# Edits to a nanobody against an ArsR family regulator

A phenylalanine near the end of a helix marked the modelled binding site on the target, a DNA-binding ArsR family transcriptional regulator from Mesobacillus foraminis. Every structure described here, and every gain, loss or lack of change, was calculated rather than measured.

Target sequence: MKHTIETITAFQLLKFLSSVNRLNMLRLLLDDERTVNEMMVFLNLGKKSVNLDINRLKRARMVNVKRRGQVNFYSLNPDFKYIEFIKCLIDYLPCKEIKLKI

Starting nanobody: QVQLVESGGGLVQAGGSLRLSCAASGRTFSNYIMAWFRQAPGKEREFVAAVNSNGITEYADSVKGRFTISRDNAKNTVFLQMNSLKPEDTAVYYCAAQVINIGGRRADYYDYWGQGTQVTVSS

Folding the sequences together gives this model.
């Protein structure tokens, strides 16, 4: 195999987590498995934005995908190297405390 | 001060229809997620439907195909059209709005709540 597994660095992970939208995507995925449509609705985002971020999570092996019928369901990968860090971070940052002032 | 006020509840026979309205005041919610939840006696509030600012919708599995959420941003109003009503749809229905950039199927994602409107479906 010419390319096997991409290893995400701590720096790359922190850069991903520095976005309110991407952090909130991880909150939704921690709660339950999600479709792209659910993420569009609950993050108030367009399809391109959701797909860009979810594909980054896929490449980093942070999410698993399961197909049921014609729909893909995404979930956090429990074997992701930094999964306990993600869970801890989300617990420390309740969604009310990351409310953006407009 | 922000207020959400539900209306349109009542008593209806199984198989019937009702349309709920939620008028928002004190803030424009056109750029935010709006949702409906319901609570039957002795149960926790459960998610019914949500609509984002672009009109994209999500539903609980139990109401898909029977209920339709919509919004009229010019009137700052959200609707829930409920068709083919069943006795298990009996509950107090609540309108909810999020203020931060996340919604969800859990009630704790929403900051603003109405007082609720009773829907009773008789057999």
């Amino acid at each position: 195999m010419k390319h096997t597994i991409e290893t995400i660095t701590a720096f790359q992970l922190l850069k991903f987590l520095s976005s309110v939208n991407r952090l909130n995507m991880l909150r939704l995925l921690l709660d339950d498995e999600r479709t792209v449509n659910e993420m569009m609705v609950f993050l108030n985002l367009g399809k391109k934005s959701v797909n860009l971020d979810i594909n980054r999570l896929k490449r980093a092996r942070m999410v698993n995908v399961k197909r049921r019928g014609q729909v893909n369901f995404y979930s956090l990968n429990p074997d992701f190297k930094y999964i306990e860090f993600i869970k801890c971070l989300i617990d420390y940052l309740p969604c009310k405390e990351i409310k953006l002032k407009i | 001060q922000v207020q959400l006020v539900e209306s349109g509840g009542g008593l209806v026979q199984a198989g019937g229809s009702l349309r709920l309205s939620c008028a928002a005041s004190g803030r424009t919610f056109s750029n935010y997620i709006m949702a409906w939840f319901r609570q039957a006696p002795g149960k926790e509030r459960e998610f019914v439907a949500a609509v984002n600012s672009n009109g994209i919708t999500e539903y609980a599995d139990s109401v898909k195909g029977r209920f339709t959420i919509s919004r009229d941003n010019a009137k700052n109003t959200v609707f829930l059209q409920m068709n083919s009503l069943k006795p298990e749809d009996t509950a107090v229905y609540y309108c909810a709005a999020q203020v931060i950039n996340i919604g969800g199927r859990r009630a704790d994602y929403y900051d603003y709540w109405g007082q609720g409107t009773q829907v009773t479906v008789s057999s």

Numbering runs sequentially along each chain, without an antibody scheme. Target Phe42 met the nanobody's CDR1, framework and CDR3, while CDR2 lay against the neighboring stretch from Asn37 to Asn44. Each variant was compared with the template, the best design up to that point. Edited residues always belong to the binder, and the partners they touch belong to the target.

## Tyrosine in place of Ile56, leucine of Thr57, glutamate of Gly103 and tryptophan of Asp111

In CDR2, Ile56 packed against Met40 and Val41, and Thr57's backbone hydrogen-bonded to Asn37. In CDR3, Gly103 made a backbone-to-backbone hydrogen bond with Phe42, and Asp111 paired with Lys99. The predicted effect was strongly negative. No reliable pose emerged; crowding at the glycine was one possible cause.

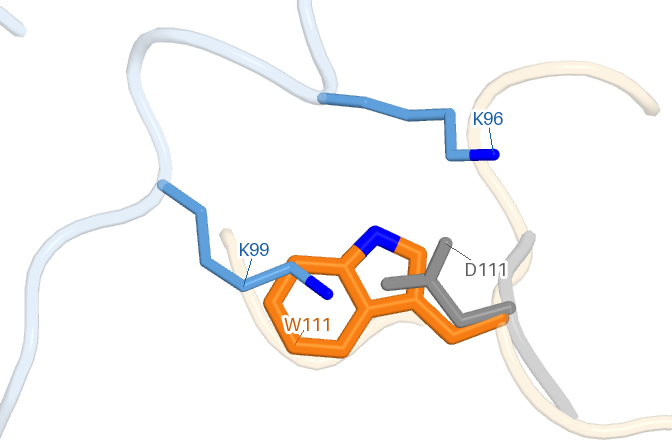
Tryptophan in place of Asp111, overlaid on the template's pose near Lys96 and Lys99, with the old side chain gray, the new orange and target residues blue. These views use one predicted model apiece and draw its polar contacts as dashes; the text counts only contacts that most of the models share.

## Alanine in place of Ile33, tyrosine of Glu58, phenylalanine of Gly104 and tryptophan of Tyr109

Ile33 of CDR1 rested on Phe42 and Asn44. Glu58 hydrogen-bonded to Asn37 and touched Glu38 and Val41, Gly104 grazed Leu28 and Phe42, and Tyr109 contacted Asp31 and Cys95. The calculation heavily disfavored this variant. Its placement was uncertain, and alanine may have left Phe42 poorly covered.

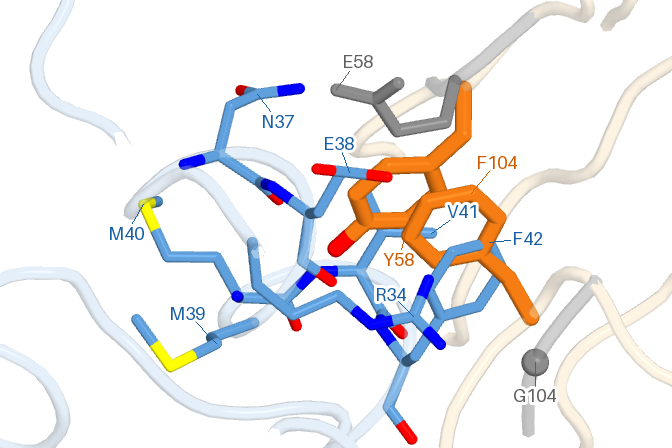
Binder Tyr58 and Phe104, overlaid near target Asn37, Glu38 and Phe42.

## Isoleucine in place of Asn52, asparagine of Arg106 and tryptophan of Tyr109

Asn52 of CDR2 hydrogen-bonded to the Met40 backbone, while Arg106 formed a salt bridge and Tyr109 a hydrogen bond with Asp31. The variant came out far behind in the prediction, without a dependable pose. Isoleucine's side chain cannot hydrogen-bond and asparagine carries no charge, either of which could have mattered.

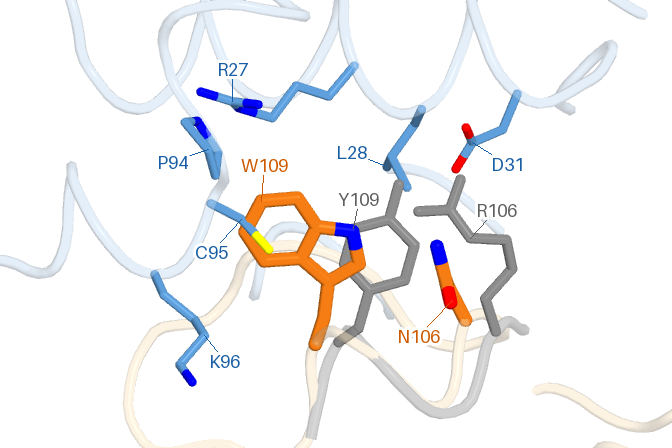
Binder Trp109 and Asn106, overlaid near target Asp31 and Cys95.

## Arginine in place of Glu58, glutamate of Gly103, lysine of Gly104 and serine of Arg105

Glu58 sat near the like-charged Glu38, and both glycines bordered Phe42. Arg105 lay on that ring and formed a salt bridge with Glu38, though close to the positive Arg34. These edits were predicted to impair binding severely. The complex was unresolved, so any benefit of reversing the charge at 58 stayed hidden.

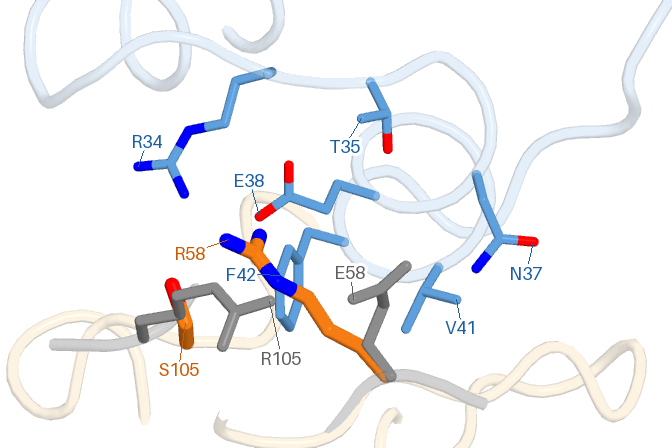
Binder Arg58 and Ser105, overlaid near target Arg34, Glu38 and Phe42.

## Methionine in place of Ala50, leucine of Asn52 and tryptophan of Asp111

Ala50 of CDR2 touched Phe42, Asn52 bonded to Met40, and Asp111 paired with Lys99. The calculation went sharply against the variant and gave no trustworthy pose. Hydrophobic bulk had replaced a small residue and two polar ones, plausibly sacrificing both fit and bonding.

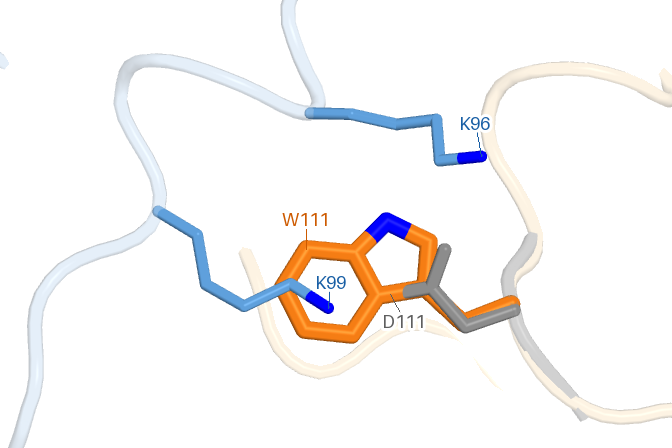
Tryptophan in place of Asp111, overlaid near target Lys96 and Lys99.

## Glycine in place of Thr57, serine of Glu58 and valine of Tyr109

Thr57 and Glu58 both hydrogen-bonded to Asn37, the glutamate lying close to Glu38, while Tyr109 bonded to Asp31. The predicted effect was positive, and all three edits entered the template.

Gly57 kept the backbone bond, Ser58 touched only Val41, and Val109 made no lasting contact. Elsewhere, binder Asn101 gained a hydrogen bond to the Cys95 backbone and packing against Lys96, and binder Asp111 paired with Lys96. Relief of the repulsion with Glu38 may have helped, although no edit was isolated.

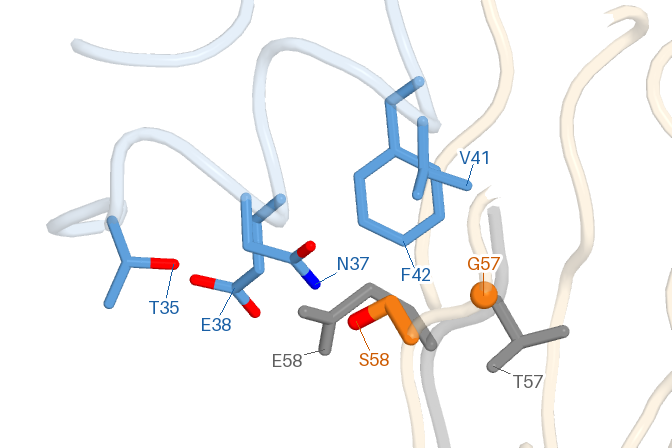
Binder Ser58 and Gly57 beside target Asn37, Glu38 and Val41.

## Alanine in place of Gly103, asparagine of Gly104 and serine of Tyr110

Gly103 held the Phe42 backbone, while Gly104 and Tyr110 only brushed that residue. The variant was disfavored by the calculation. The pose shifted and none of the new residues kept a steady contact. Binder Asn101 also lost its bond to Cys95, and Ile102 left Leu28. Glycine permits backbone angles that other residues resist, and this loop may have needed them.

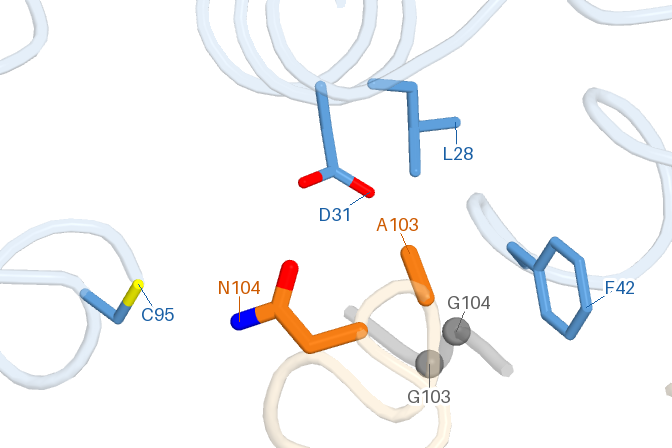
Binder Ala103 and Asn104 with target Leu28 and Phe42.

## Tryptophan in place of Ile33, serine of Asn52 and glutamate of Gly57

Ile33 covered Phe42 and Asn44, Asn52 bonded to Met40, and Gly57 to Asn37. In the prediction, this combination fell far behind. No credible arrangement was found; tryptophan may have been too large, or serine too short to reach Met40.

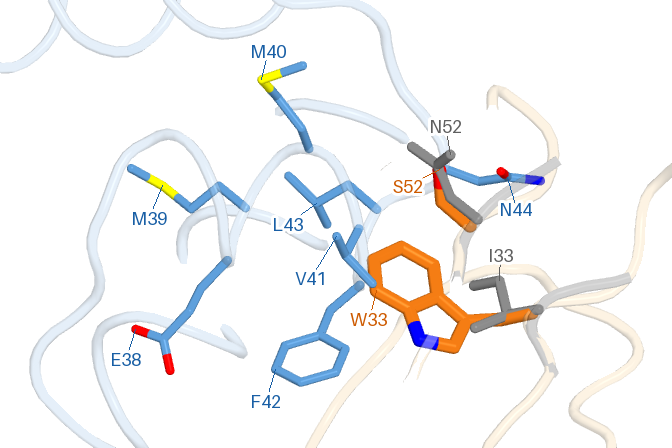
Binder Trp33 and Ser52, overlaid near target Met40, Phe42 and Asn44.

## Alanine in place of Ile33, threonine of Gly57, tyrosine of Ser58 and leucine of Gly103

Ile33 and Gly103 met Phe42, Gly57 bonded to Asn37, and Ser58 touched Val41. The predicted effect was large and negative, with no settled pose. Threonine had been accommodated at 57 in the starting design, so the other edits were likelier causes.

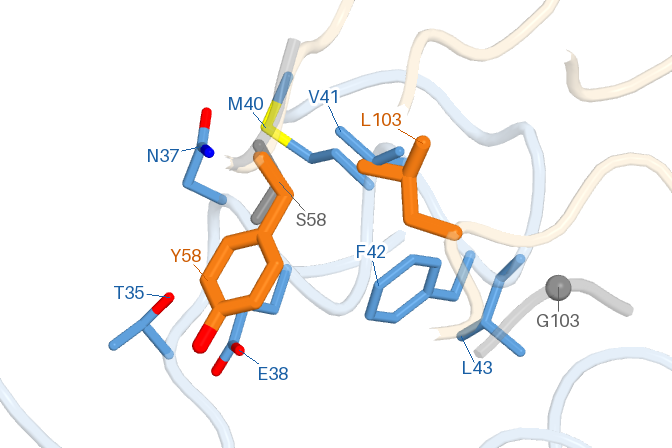
Binder Tyr58 and Leu103, overlaid near target Glu38, Val41 and Phe42.

## Leucine in place of Ile33, proline of Ile56, valine of Gly57 and glutamine of Tyr110

Ile33 packed against Phe42 and Asn44, and Ile56 against Met40 and Val41; Gly57 bonded to Asn37, and Tyr110 skimmed Phe42. The set was strongly disfavored by the calculation. The pose was unreliable, perhaps because proline distorted the CDR2 backbone.

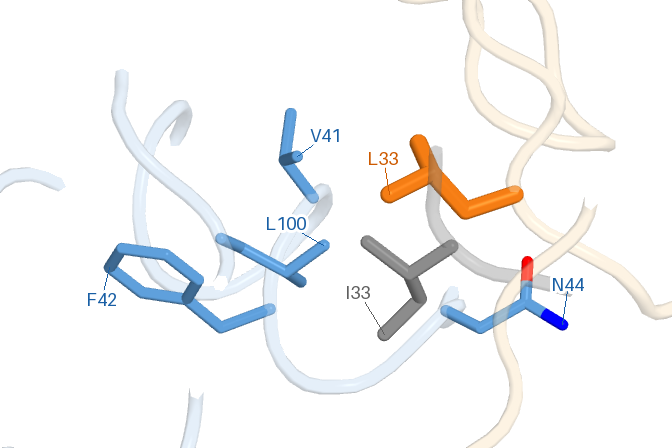
Leucine in place of Ile33, near target Val41, Phe42 and Asn44.

## Leucine in place of Ala50, histidine of Asn52 and lysine of Arg106

Ala50 lightly touched Val41 and Phe42, Asn52 bonded to Met40, and Arg106 paired with Asp31. Binding was predicted to be greatly impaired, and the nanobody could not be placed with confidence. Lysine preserved the charge, so crowding in CDR2 seemed the likelier explanation.

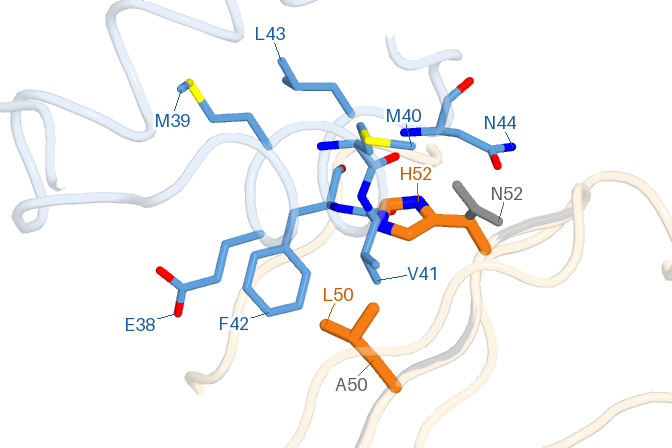
Binder His52 and Leu50, overlaid near target Met40, Val41 and Phe42.

## Leucine in place of Ile56, arginine of Asn101 and glycine of Arg105

Ile56 lay on Met40 and Val41, Asn101 bonded to Cys95 and touched Lys96, and Arg105 engaged Glu38 and Phe42. The prediction put this variant far behind.

Leu56 kept its packing and added Asn37, but Arg101 touched only the like-charged Lys96, and Gly105 scarcely reached Phe42. Despite some new packing elsewhere, the backbone bonds from binder Asn31 to Asn44 and from Gly103 to Phe42 disappeared. Removing Arg105 may have loosened CDR3 around the ring.

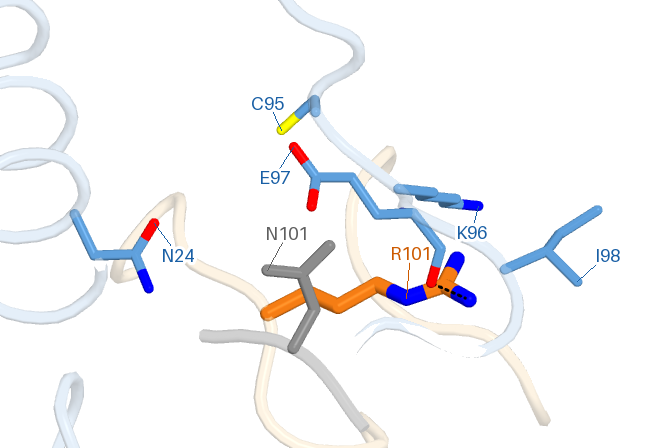
Arginine in place of Asn101, near target Cys95 and Lys96.

## Arginine in place of Ser53, threonine of Gly57, leucine of Gly103 and lysine of Arg105

Ser53 of CDR2 hydrogen-bonded to Asn44 through both backbone and side chain. Gly57 held Asn37, Gly103 held Phe42, and Arg105 paired with Glu38. The calculated effect was strongly negative. No clear pose remained, possibly because long side chains had replaced small residues at close hydrogen bonds.

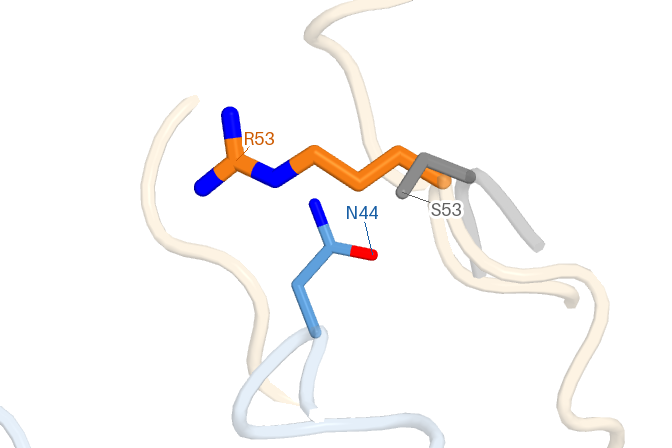
Arginine in place of Ser53, overlaid beside target Asn44.

## Isoleucine in place of Gly57, leucine of Ser58, glutamate of Ile100 and proline of Ile102

Gly57 bonded to Asn37 and Ser58 touched Val41. In CDR3, Ile100 grazed Lys96, and Ile102 packed against Asn24, Arg27, Leu28 and Leu43. This variant came out ahead in the prediction and became the template.

Ile57 retained the backbone bond, and Leu58 spread across Glu38, Val41 and Phe42. Glu100 had no stable partner, while Pro102 kept Asn24 and Leu43. Binder Asn101 lost its bond to Cys95, and Asp111 its salt bridge with Lys96. Broader packing by leucine, or loop stiffening by proline, may have outweighed those losses.

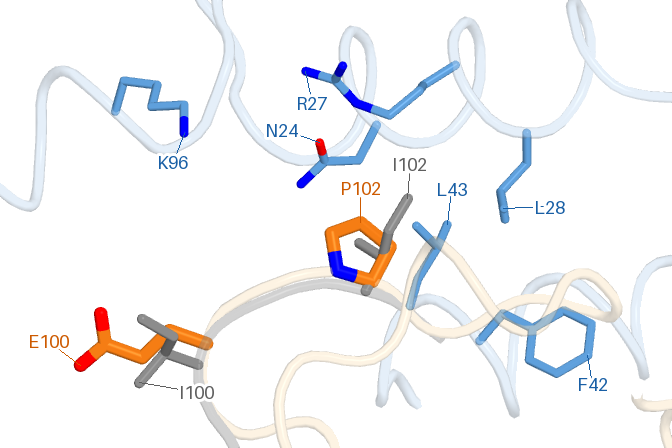
Binder Pro102 and Glu100 with target Asn24, Leu43 and Lys96.

## Asparagine in place of Ser53, tryptophan of Asn101 and tyrosine of Gly103

Ser53 bonded to Asn44, Asn101 rested on Cys95, and Gly103 bonded to Phe42. The calculation disfavored these edits by a wide margin. The binding mode was undefined; the added rings could have kept CDR3 from approaching the target.

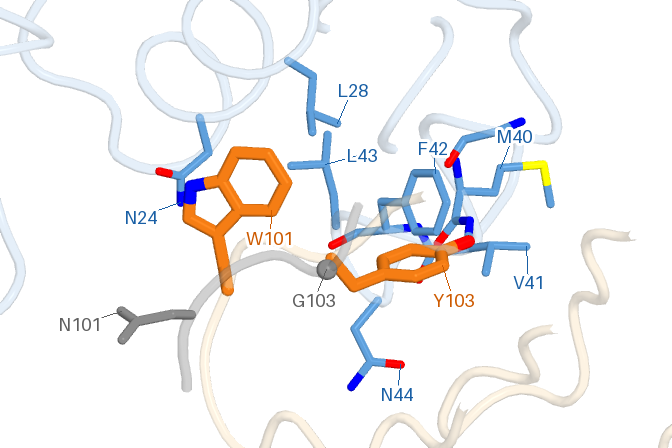
Binder Trp101 and Tyr103, overlaid near target Asn24, Leu28 and Phe42.

## Tryptophan in place of Ala50, tyrosine of Leu58 and of Asn101, and isoleucine of Gly103

Ala50, Leu58 and Gly103 all bordered Phe42, and Asn101 touched Cys95. A large impairment of binding was predicted, with no convincing pose. Every edit added bulk, probably more than the space around Phe42 allowed.

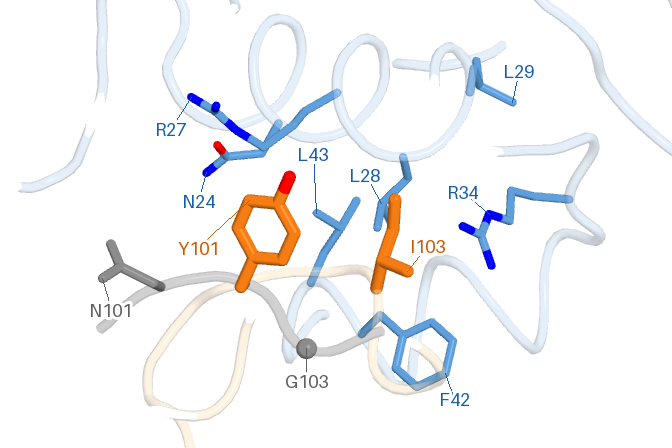
Binder Ile103 and Tyr101, overlaid near target Asn24, Leu28 and Phe42.

## Phenylalanine in place of Leu58, glycine of Pro102 and serine of Gly104

Leu58 covered Glu38, Val41 and Phe42, Pro102 met Asn24 and Leu43, and Gly104 brushed Phe42. The variant finished far behind in the prediction. Its pose was indeterminate, perhaps because the ring at 58 fitted poorly or glycine left CDR3 too mobile.

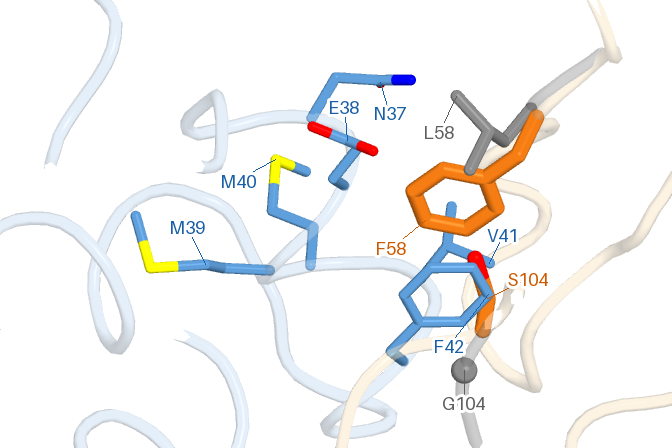
Binder Phe58 and Ser104, overlaid near target Glu38, Val41 and Phe42.

## The resulting design and the target's preferences

The best design carried Ile57, Leu58, Glu100, Pro102 and Val109. It came out far ahead of the starting nanobody in the prediction, with a moderately confident interface.

Final sequence: QVQLVESGGGLVQAGGSLRLSCAASGRTFSNYIMAWFRQAPGKEREFVAAVNSNGIILYADSVKGRFTISRDNAKNTVFLQMNSLKPEDTAVYYCAAQVENPGGRRADVYDYWGQGTQVTVSS

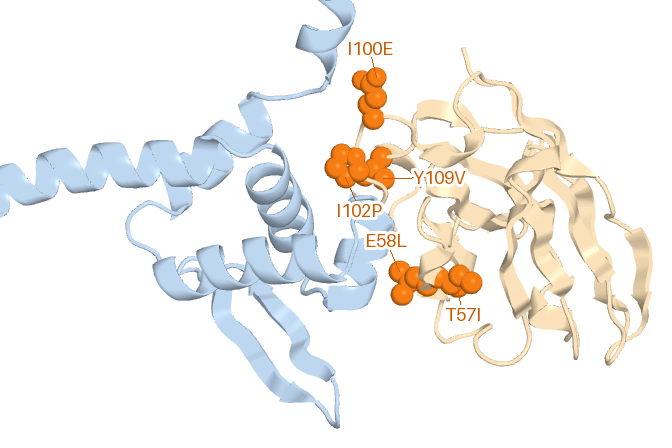
The final complex, with the target pale blue, the binder pale orange and side chains that differ from the start as orange spheres.

The predictions favored a close fit around target Val41 and Phe42, supplied by the aliphatic binder residues Ile33, Ile56 and Leu58 and by framework Phe47. They also favored compact polar residues, binder Asn52 and Ser53, for hydrogen bonds to target Met40 and Asn44. Binder Asn31, position 57 and Gly103 bonded through their backbones, with 57 accepting glycine, threonine or isoleucine in suitable surroundings. In CDR3, Pro102 packed against target Asn24 and Leu43, while Arg105 and Arg106 matched the acidic Glu38 and Asp31.

Every variant that enlarged Ala50, Gly103 or Gly104, put an aromatic ring at 58, or replaced Ile33, Asn52, Ser53 or either of those arginines was disfavored. Since edits always came in groups, these warnings apply to combinations and do not establish single causes. Overall, the predictions favored a neutral, non-aromatic side chain at 58, with the hydrogen bonds along the site preserved and no added bulk at the small residues beside Phe42.